The target is a bacterial RidA family protein.

Target sequence: MQTIFTPNGPAPAGHYSQAVVHQGIVYVAGQLPFDPKDPETLPNDPGEQTRNALNNVRAILEAAGSSLSQVLQMTIYVTDIDHWPAVNTAYADIMGDHRPARAVVPVRDLKSGCLLEVQVIAAT

Starting minibinder sequence: SEELERRIDEKVEKVAEQAYERMKKKYPDFTITVTGDAAVMQNGIVYVYAVAEAKKGKGFAVFRIVEEYTEEELLQ

Predicted starting complex, target first:
Amino acid sequence: MQTIFTPNGPAPAGHYSQAVVHQGIVYVAGQLPFDPKDPETLPNDPGEQTRNALNNVRAILEAAGSSLSQVLQMTIYVTDIDHWPAVNTAYADIMGDHRPARAVVPVRDLKSGCLLEVQVIAAT
Amino acid sequence: SEELERRIDEKVEKVAEQAYERMKKKYPDFTITVTGDAAVMQNGIVYVYAVAEAKKGKGFAVFRIVEEYTEEELLQ
Repeated sequence: MQTIFTPNGPAPAGHYSQAVVHQGIVYVAGQLPFDPKDPETLPNDPGEQTRNALNNVRAILEAAGSSLSQVLQMTIYVTDIDHWPAVNTAYADIMGDHRPARAVVPVRDLKSGCLLEVQVIAAT
Repeated sequence: SEELERRIDEKVEKVAEQAYERMKKKYPDFTITVTGDAAVMQNGIVYVYAVAEAKKGKGFAVFRIVEEYTEEELLQ
């Protein structure tokens, strides 16, 4: 079992790893839409937040020897289902032709006005 | 080694204090929590980092510091 850290993703804000790799599978911690290069800024737009969260996932996967095209399972937690059209548009732009197993799950509040969180399992 | 671990712990404490002080200055009435840690990589790079979160009611802010060292730099 190998834990993953990259400065290109948000440093963990608690007792967890950015990702864990075991037996060729990458388990990525839930990613909120904070930008590690601009850590005190959170955009208001659900599409921009989606791009930030997926960019965090991408950076962590790359540090684990994986990529967005190797995602097996994608779970997207949203605070308001009315944001889903904008979230889905940004998601589709970033994922391109890759179609992982996906769930969209409405939740109550996330941290600091975050509109979504993304949890990923990927192959290496 | 014990010496490398001690040097890492010193750096972690420093960045945690820096993150706390930054957030306390900007958000003096907020509750500040700080997580500090390090990642020791197989290529001899050590990342030392801290995350400070400021919270008051629904108000929330986060600040992160990440510093990069070689093991050699830490032992000097």

All structures and outcomes here reflect how a computation sees the interface, and none comes from a laboratory measurement.

Trial 1. What happens when the binder's first helix takes the replacement K25E?

Result: Predicted binding is essentially unchanged. Neither lysine nor glutamate keeps up a contact with the target, which probably explains why reversing the charge matters so little. The starting design remains the current lead.

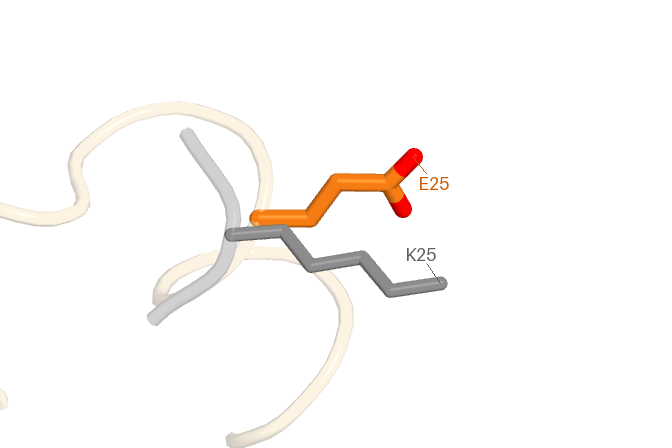
K25E is shown with the old side chain in gray and the new one in orange, while target residues, blue in other close-ups, are too distant to be drawn. Only one of the repeated predictions is pictured each time, with dashes for its possible hydrogen bonds; only those that persist from model to model count as bonds in the text.

Trial 2. How does R22M, in the same helix, compare with the current lead?

Result: The two score about level. Binder R22 forms a salt bridge with target E40, whereas the uncharged methionine has no lasting target partner. The bridge appears dispensable, and the current lead stays as it is.

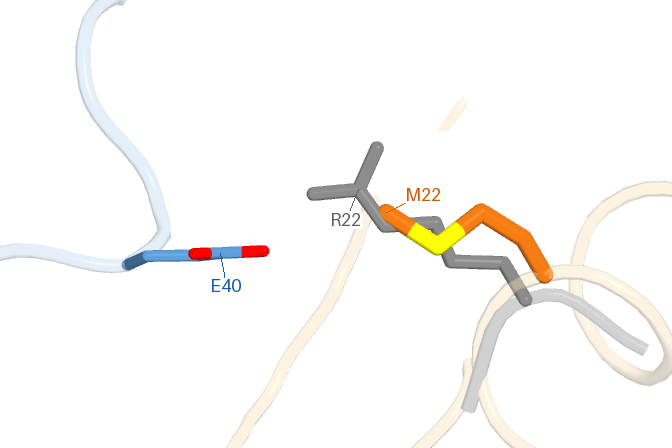
R22M is shown with target E40.

Trial 3. What does V51I do in the binder's second strand?

Result: It comes out behind in the prediction and is dropped. Both valine and isoleucine rest against target A11 and A13, so the contacts alone do not explain the loss. These alanines may lie too close to accommodate an extra carbon comfortably.

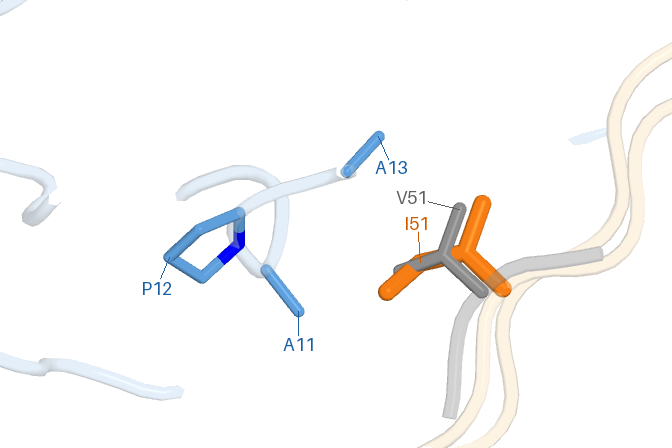
V51I is shown with target A11, P12 and A13.

Trial 4. Nearby on that strand, what is the effect of Y49I?

Result: Predicted binding is greatly reduced. Binder Y49 lies against target F5, A11 and P12, but with isoleucine the binder cannot be placed reliably. A broad ring can cover phenylalanine and proline surfaces in a way that a short, branched side chain probably cannot. Y49 stays.

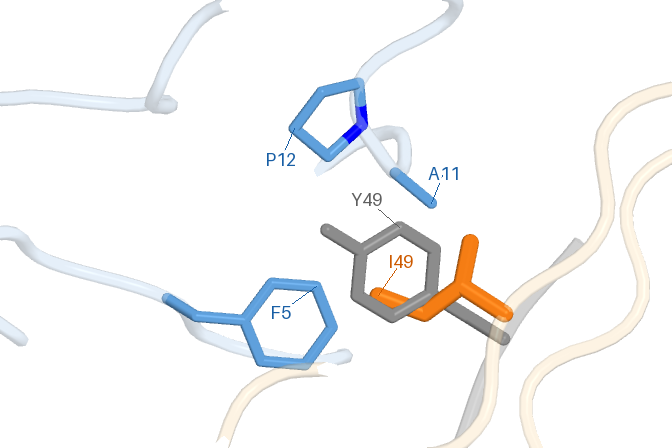
Y49I is shown with target F5, A11 and P12.

Trial 5. How does the binder fare with T31E+F63Y, in its first and third strands?

Result: The modelled interaction is about as strong as before, and neither replacement is kept. Position 31 has no regular target partner in either form. Binder F63 only grazes target P39 and E40, while tyrosine settles against E40, without a clear benefit for the pair.

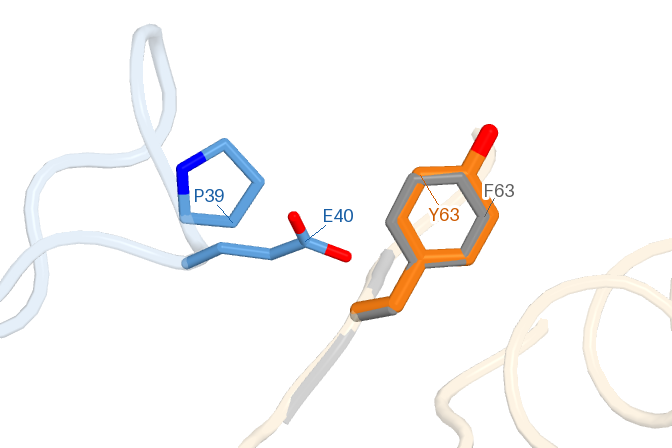
F63Y is shown with target P39 and E40.

Trial 6. What follows from Y49K in the binder's second strand?

Result: The variant scores far below the current lead and is set aside. Its position on the target is too uncertain for contacts to be read. A flexible, charged lysine is presumably a poor substitute for a ring on the nonpolar patch of target F5, A11 and P12.

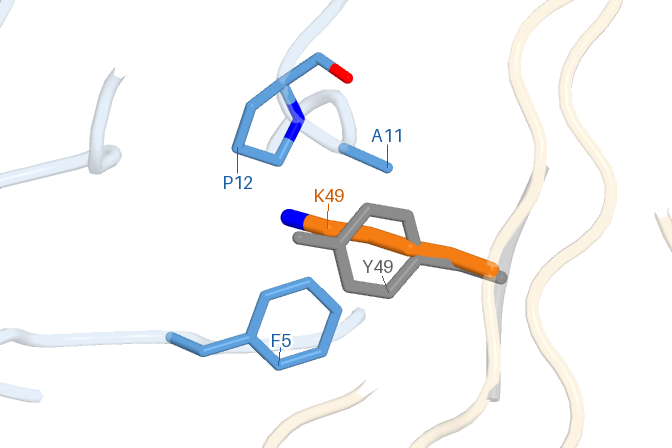
Y49K is laid onto the earlier design's pose, beside target F5, A11 and P12.

Trial 7. Where does K26N+V62I, in the binder's first helix and third strand, leave the prediction?

Result: Predicted binding is improved, and this becomes the current lead. Binder K26 had a salt bridge to target E40, which asparagine only brushes. At position 62, isoleucine meets target F34 just as valine did, and its extra carbon may fit more snugly against the ring. This trial alone cannot assign the gain to either replacement.

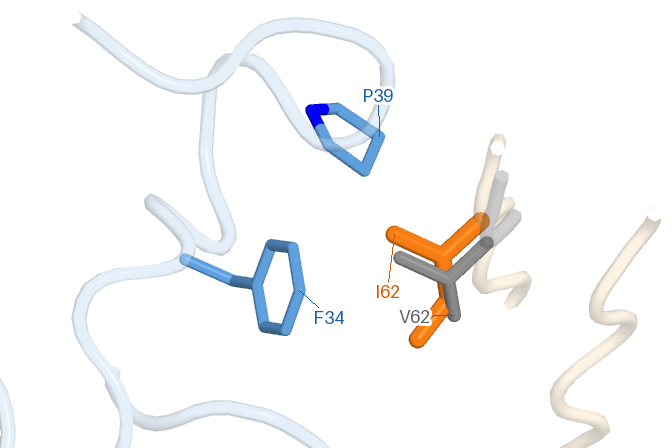
V62I is shown with target F34 and P39.

Trial 8. What does Y49M do to this new lead?

Result: The modelled interaction gets much weaker, so tyrosine is retained. Methionine still reaches target F5 and A11 from the second strand but loses P12. Hydrophobic character alone seems insufficient here, and the breadth and rigidity of the ring are likely to matter.

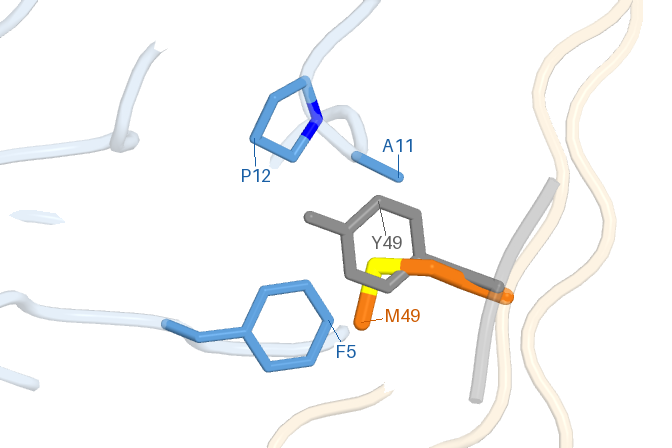
Y49M is shown with target F5, A11 and P12.

Trial 9. How does V51W+F60N, in the binder's second and third strands, turn out?

Result: It falls far behind in the prediction, with no dependable placement on the target, and is discarded. Tryptophan may crowd target A11 and A13, where valine fitted. Asparagine also removes the ring that lay against target F34, K111 and S112. Either change, or both, could be responsible.

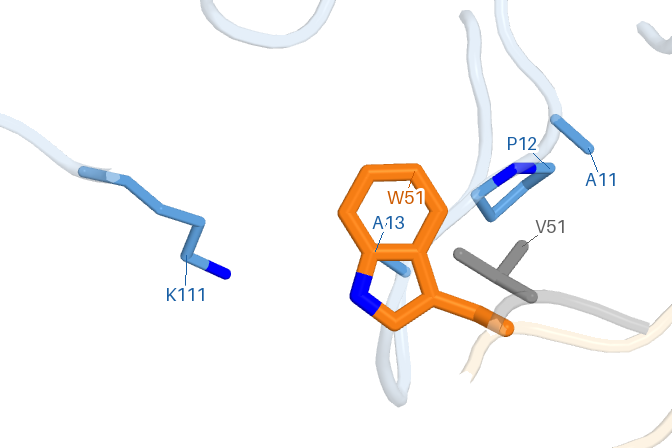
V51W is shown with target A11, P12, A13 and K111.

Trial 10. What happens when N26K returns lysine to the binder's helix?

Result: Predicted binding holds steady, and the current lead keeps N26. Lysine turns a glancing contact with target E40 back into a salt bridge, to no clear advantage. Since this variant differs from the start only by V62I, that replacement is the likely source of the gain in trial 7.

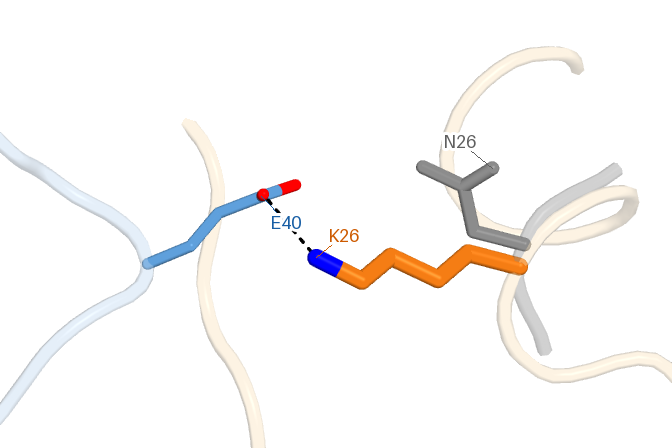
N26K is shown with target E40.

Trial 11. What comes of G36K in the binder's first strand?

Result: The variant scores about the same as the current lead and is not adopted. Neither glycine nor lysine consistently engages the target. Neighbouring binder T35 picks up a contact with target A13, apparently of little consequence.

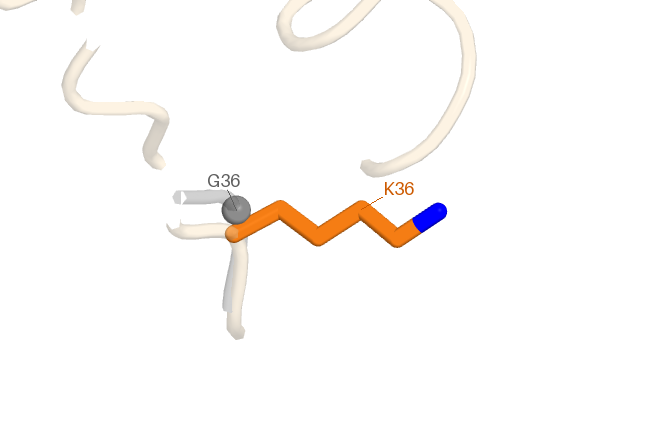
G36K is shown with no target residue near enough to be drawn.

Trial 12. How does the binder's third strand respond to F60H?

Result: Predicted binding is reduced, so F60 stays. Histidine preserves the contacts with target K111 and S112 but loses target F34. Elsewhere, binder K58 gains a salt bridge to target D109, and binder T35 parts from target G14. The smaller, more polar ring probably gives up hydrophobic packing that the new bridge cannot make good.

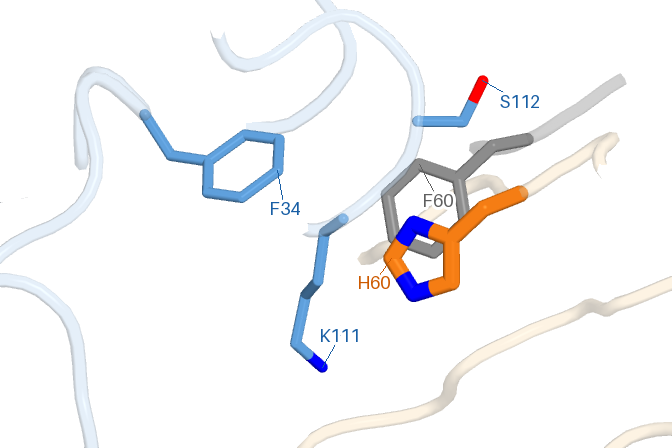
F60H is shown with target F34, K111 and S112.

Trial 13. Further along that strand, what is the outcome of I62W?

Result: It scores below the current lead, which keeps I62. Tryptophan still meets target F34, and it adds contact with target K111 and a hydrogen bond to the backbone of target S112. However, binder R64 no longer rests on target A11. The bulky ring may disturb the neighbouring fit by more than its new contacts are worth.

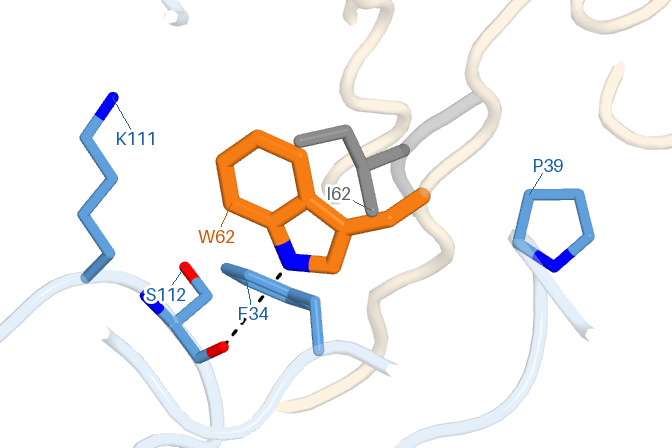
I62W is shown with target F34, P39, K111 and S112.

Trial 14. What does V51Y+V66M do across the binder's second and third strands?

Result: The modelled interaction gets far weaker, and no trustworthy arrangement of the complex emerges. In the current lead, which is retained, V51 sits against target A11 and A13, and V66 against target F5. Crowding at position 51 would agree with trials 3 and 9, but the effect of V66M cannot be separated out.

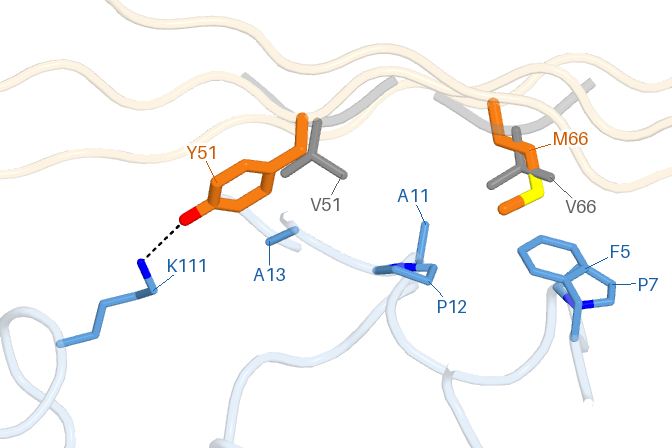
V51Y+V66M is shown with target F5, P7, A11, P12, A13 and K111.

Trial 15. How does T35H, in the binder's first strand, compare?

Result: It comes out roughly even in the prediction and is not carried forward. Threonine touches target G14, while histidine also reaches target A13 and hydrogen bonds to the G14 backbone. Such a bond may merely replace one with water, bringing little net gain.

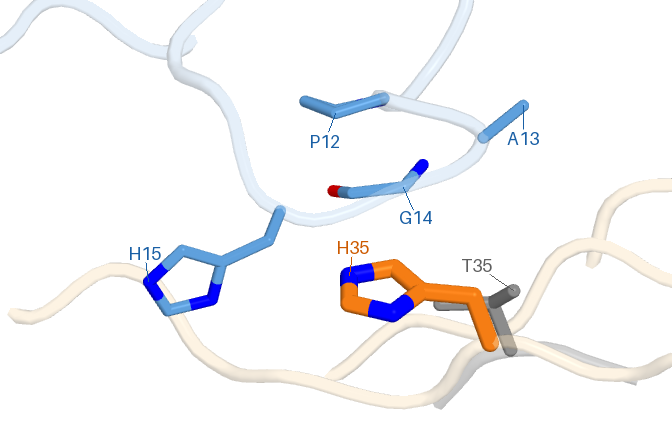
T35H is shown with target P12, A13, G14 and H15.

Trial 16. What is the effect of Y49V in the binder's second strand?

Result: Predicted binding is sharply reduced, leaving the binder's placement unresolved, and the variant is dropped. Valine is probably too short to span target F5, A11 and P12. Together with isoleucine, lysine and methionine, it points to a need for tyrosine's shape, although no trial separates the ring from its hydroxyl.

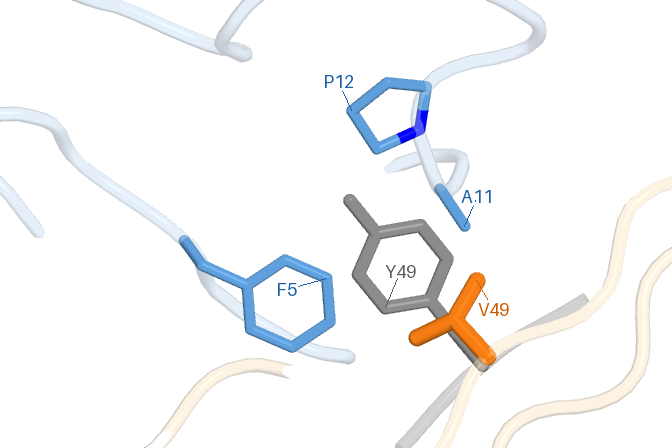
Y49V is shown with target F5, A11 and P12.

Trial 17. On the same strand, how does E53M fare?

Result: It scores far below the current lead, so E53 remains. The glutamate forms a salt bridge with target K111, which methionine cannot do, and the variant finds no convincing position on the target. Unlike the bridges from the binder's helix to target E40, this charge pair seems to help anchor the complex.

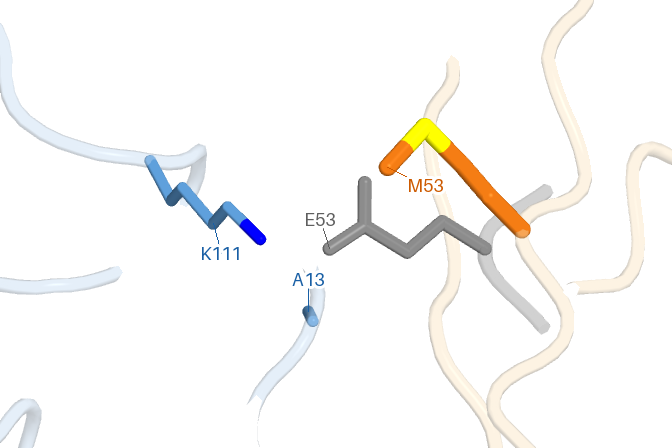
E53M is shown with target A13 and K111.

Trial 18. What happens with R64Y in the binder's third strand?

Result: The modelled interaction gets stronger, making this the current lead. Arginine lay against target P10 and A11 and hydrogen bonded to the A11 backbone. Tyrosine gives up that bond, keeps the packing and extends it to target P36 and P39. Aromatic rings pair well with prolines, which plausibly explains the gain. Other shifts may contribute: binder Y27 gains a hydrogen bond to target E40 and binder I62 reaches target P39, while binder F63 eases away from E40.

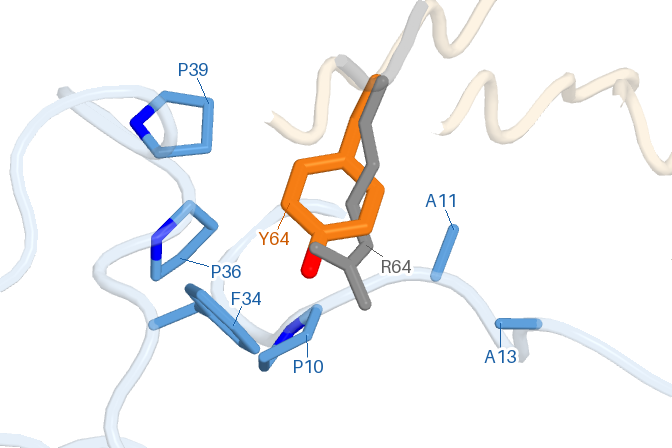
R64Y is shown with target P10, A11, A13, F34, P36 and P39.

Trial 19. At the adjacent binder position, what does F63W do?

Result: It comes out ahead in the prediction and becomes the current lead. Where phenylalanine only skims target P39 and E40, tryptophan sits against both. Its larger ring system probably closes the gap to the proline and to the nonpolar part of the glutamate.

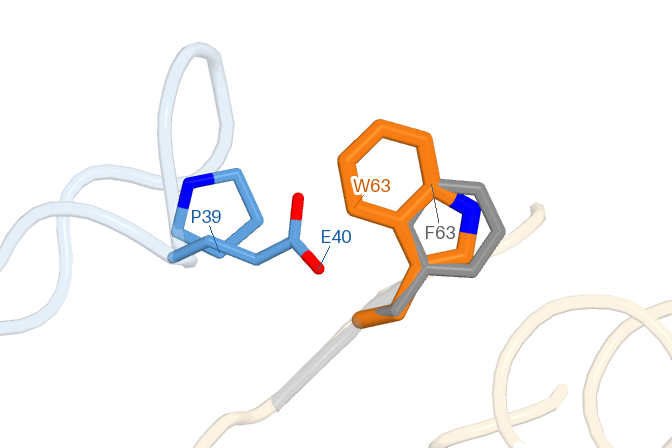
F63W is shown with target P39 and E40.

The best design overall carries K26N+V62I+F63W+R64Y. It scores far above the starting design, and its interface is predicted with confidence.

Final sequence: SEELERRIDEKVEKVAEQAYERMKKNYPDFTITVTGDAAVMQNGIVYVYAVAEAKKGKGFAIWYIVEEYTEEELLQ

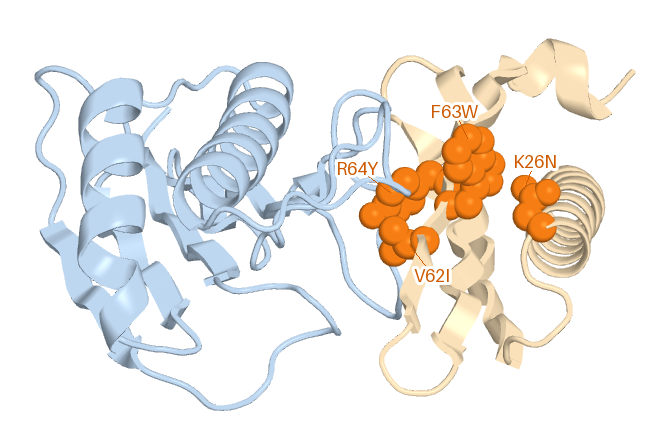
The whole final complex is shown with the target in pale blue, the binder in pale orange and the side chains that differ from the start as orange spheres.

Against this target, the predictions favor a sheet that presents aromatic and suitably sized nonpolar side chains to the target's loops. The clearest preferences are tyrosine at binder position 49, over target F5, A11 and P12, and glutamate at 53, opposite target K111. Target A11 and A13 suit a small valine at 51, while target F34 suits phenylalanine at 60 and a medium-sized isoleucine at 62. Around the target's prolines, tyrosine at 64 and tryptophan at 63 each improve predicted binding. Binder A39, M41, Y47 and V66 also surround target F5, although none is tested alone.

The predictions argue against trading the ring at binder position 49 for a nonaromatic side chain, enlarging 51, removing the charge at 53, making 60 smaller and more polar, or putting something as large as tryptophan at 62. They are largely indifferent to the replacements tried at 22, 25, 26, 31, 35 and 36, so an added salt bridge or hydrogen bond is not in itself a reason to expect tighter binding.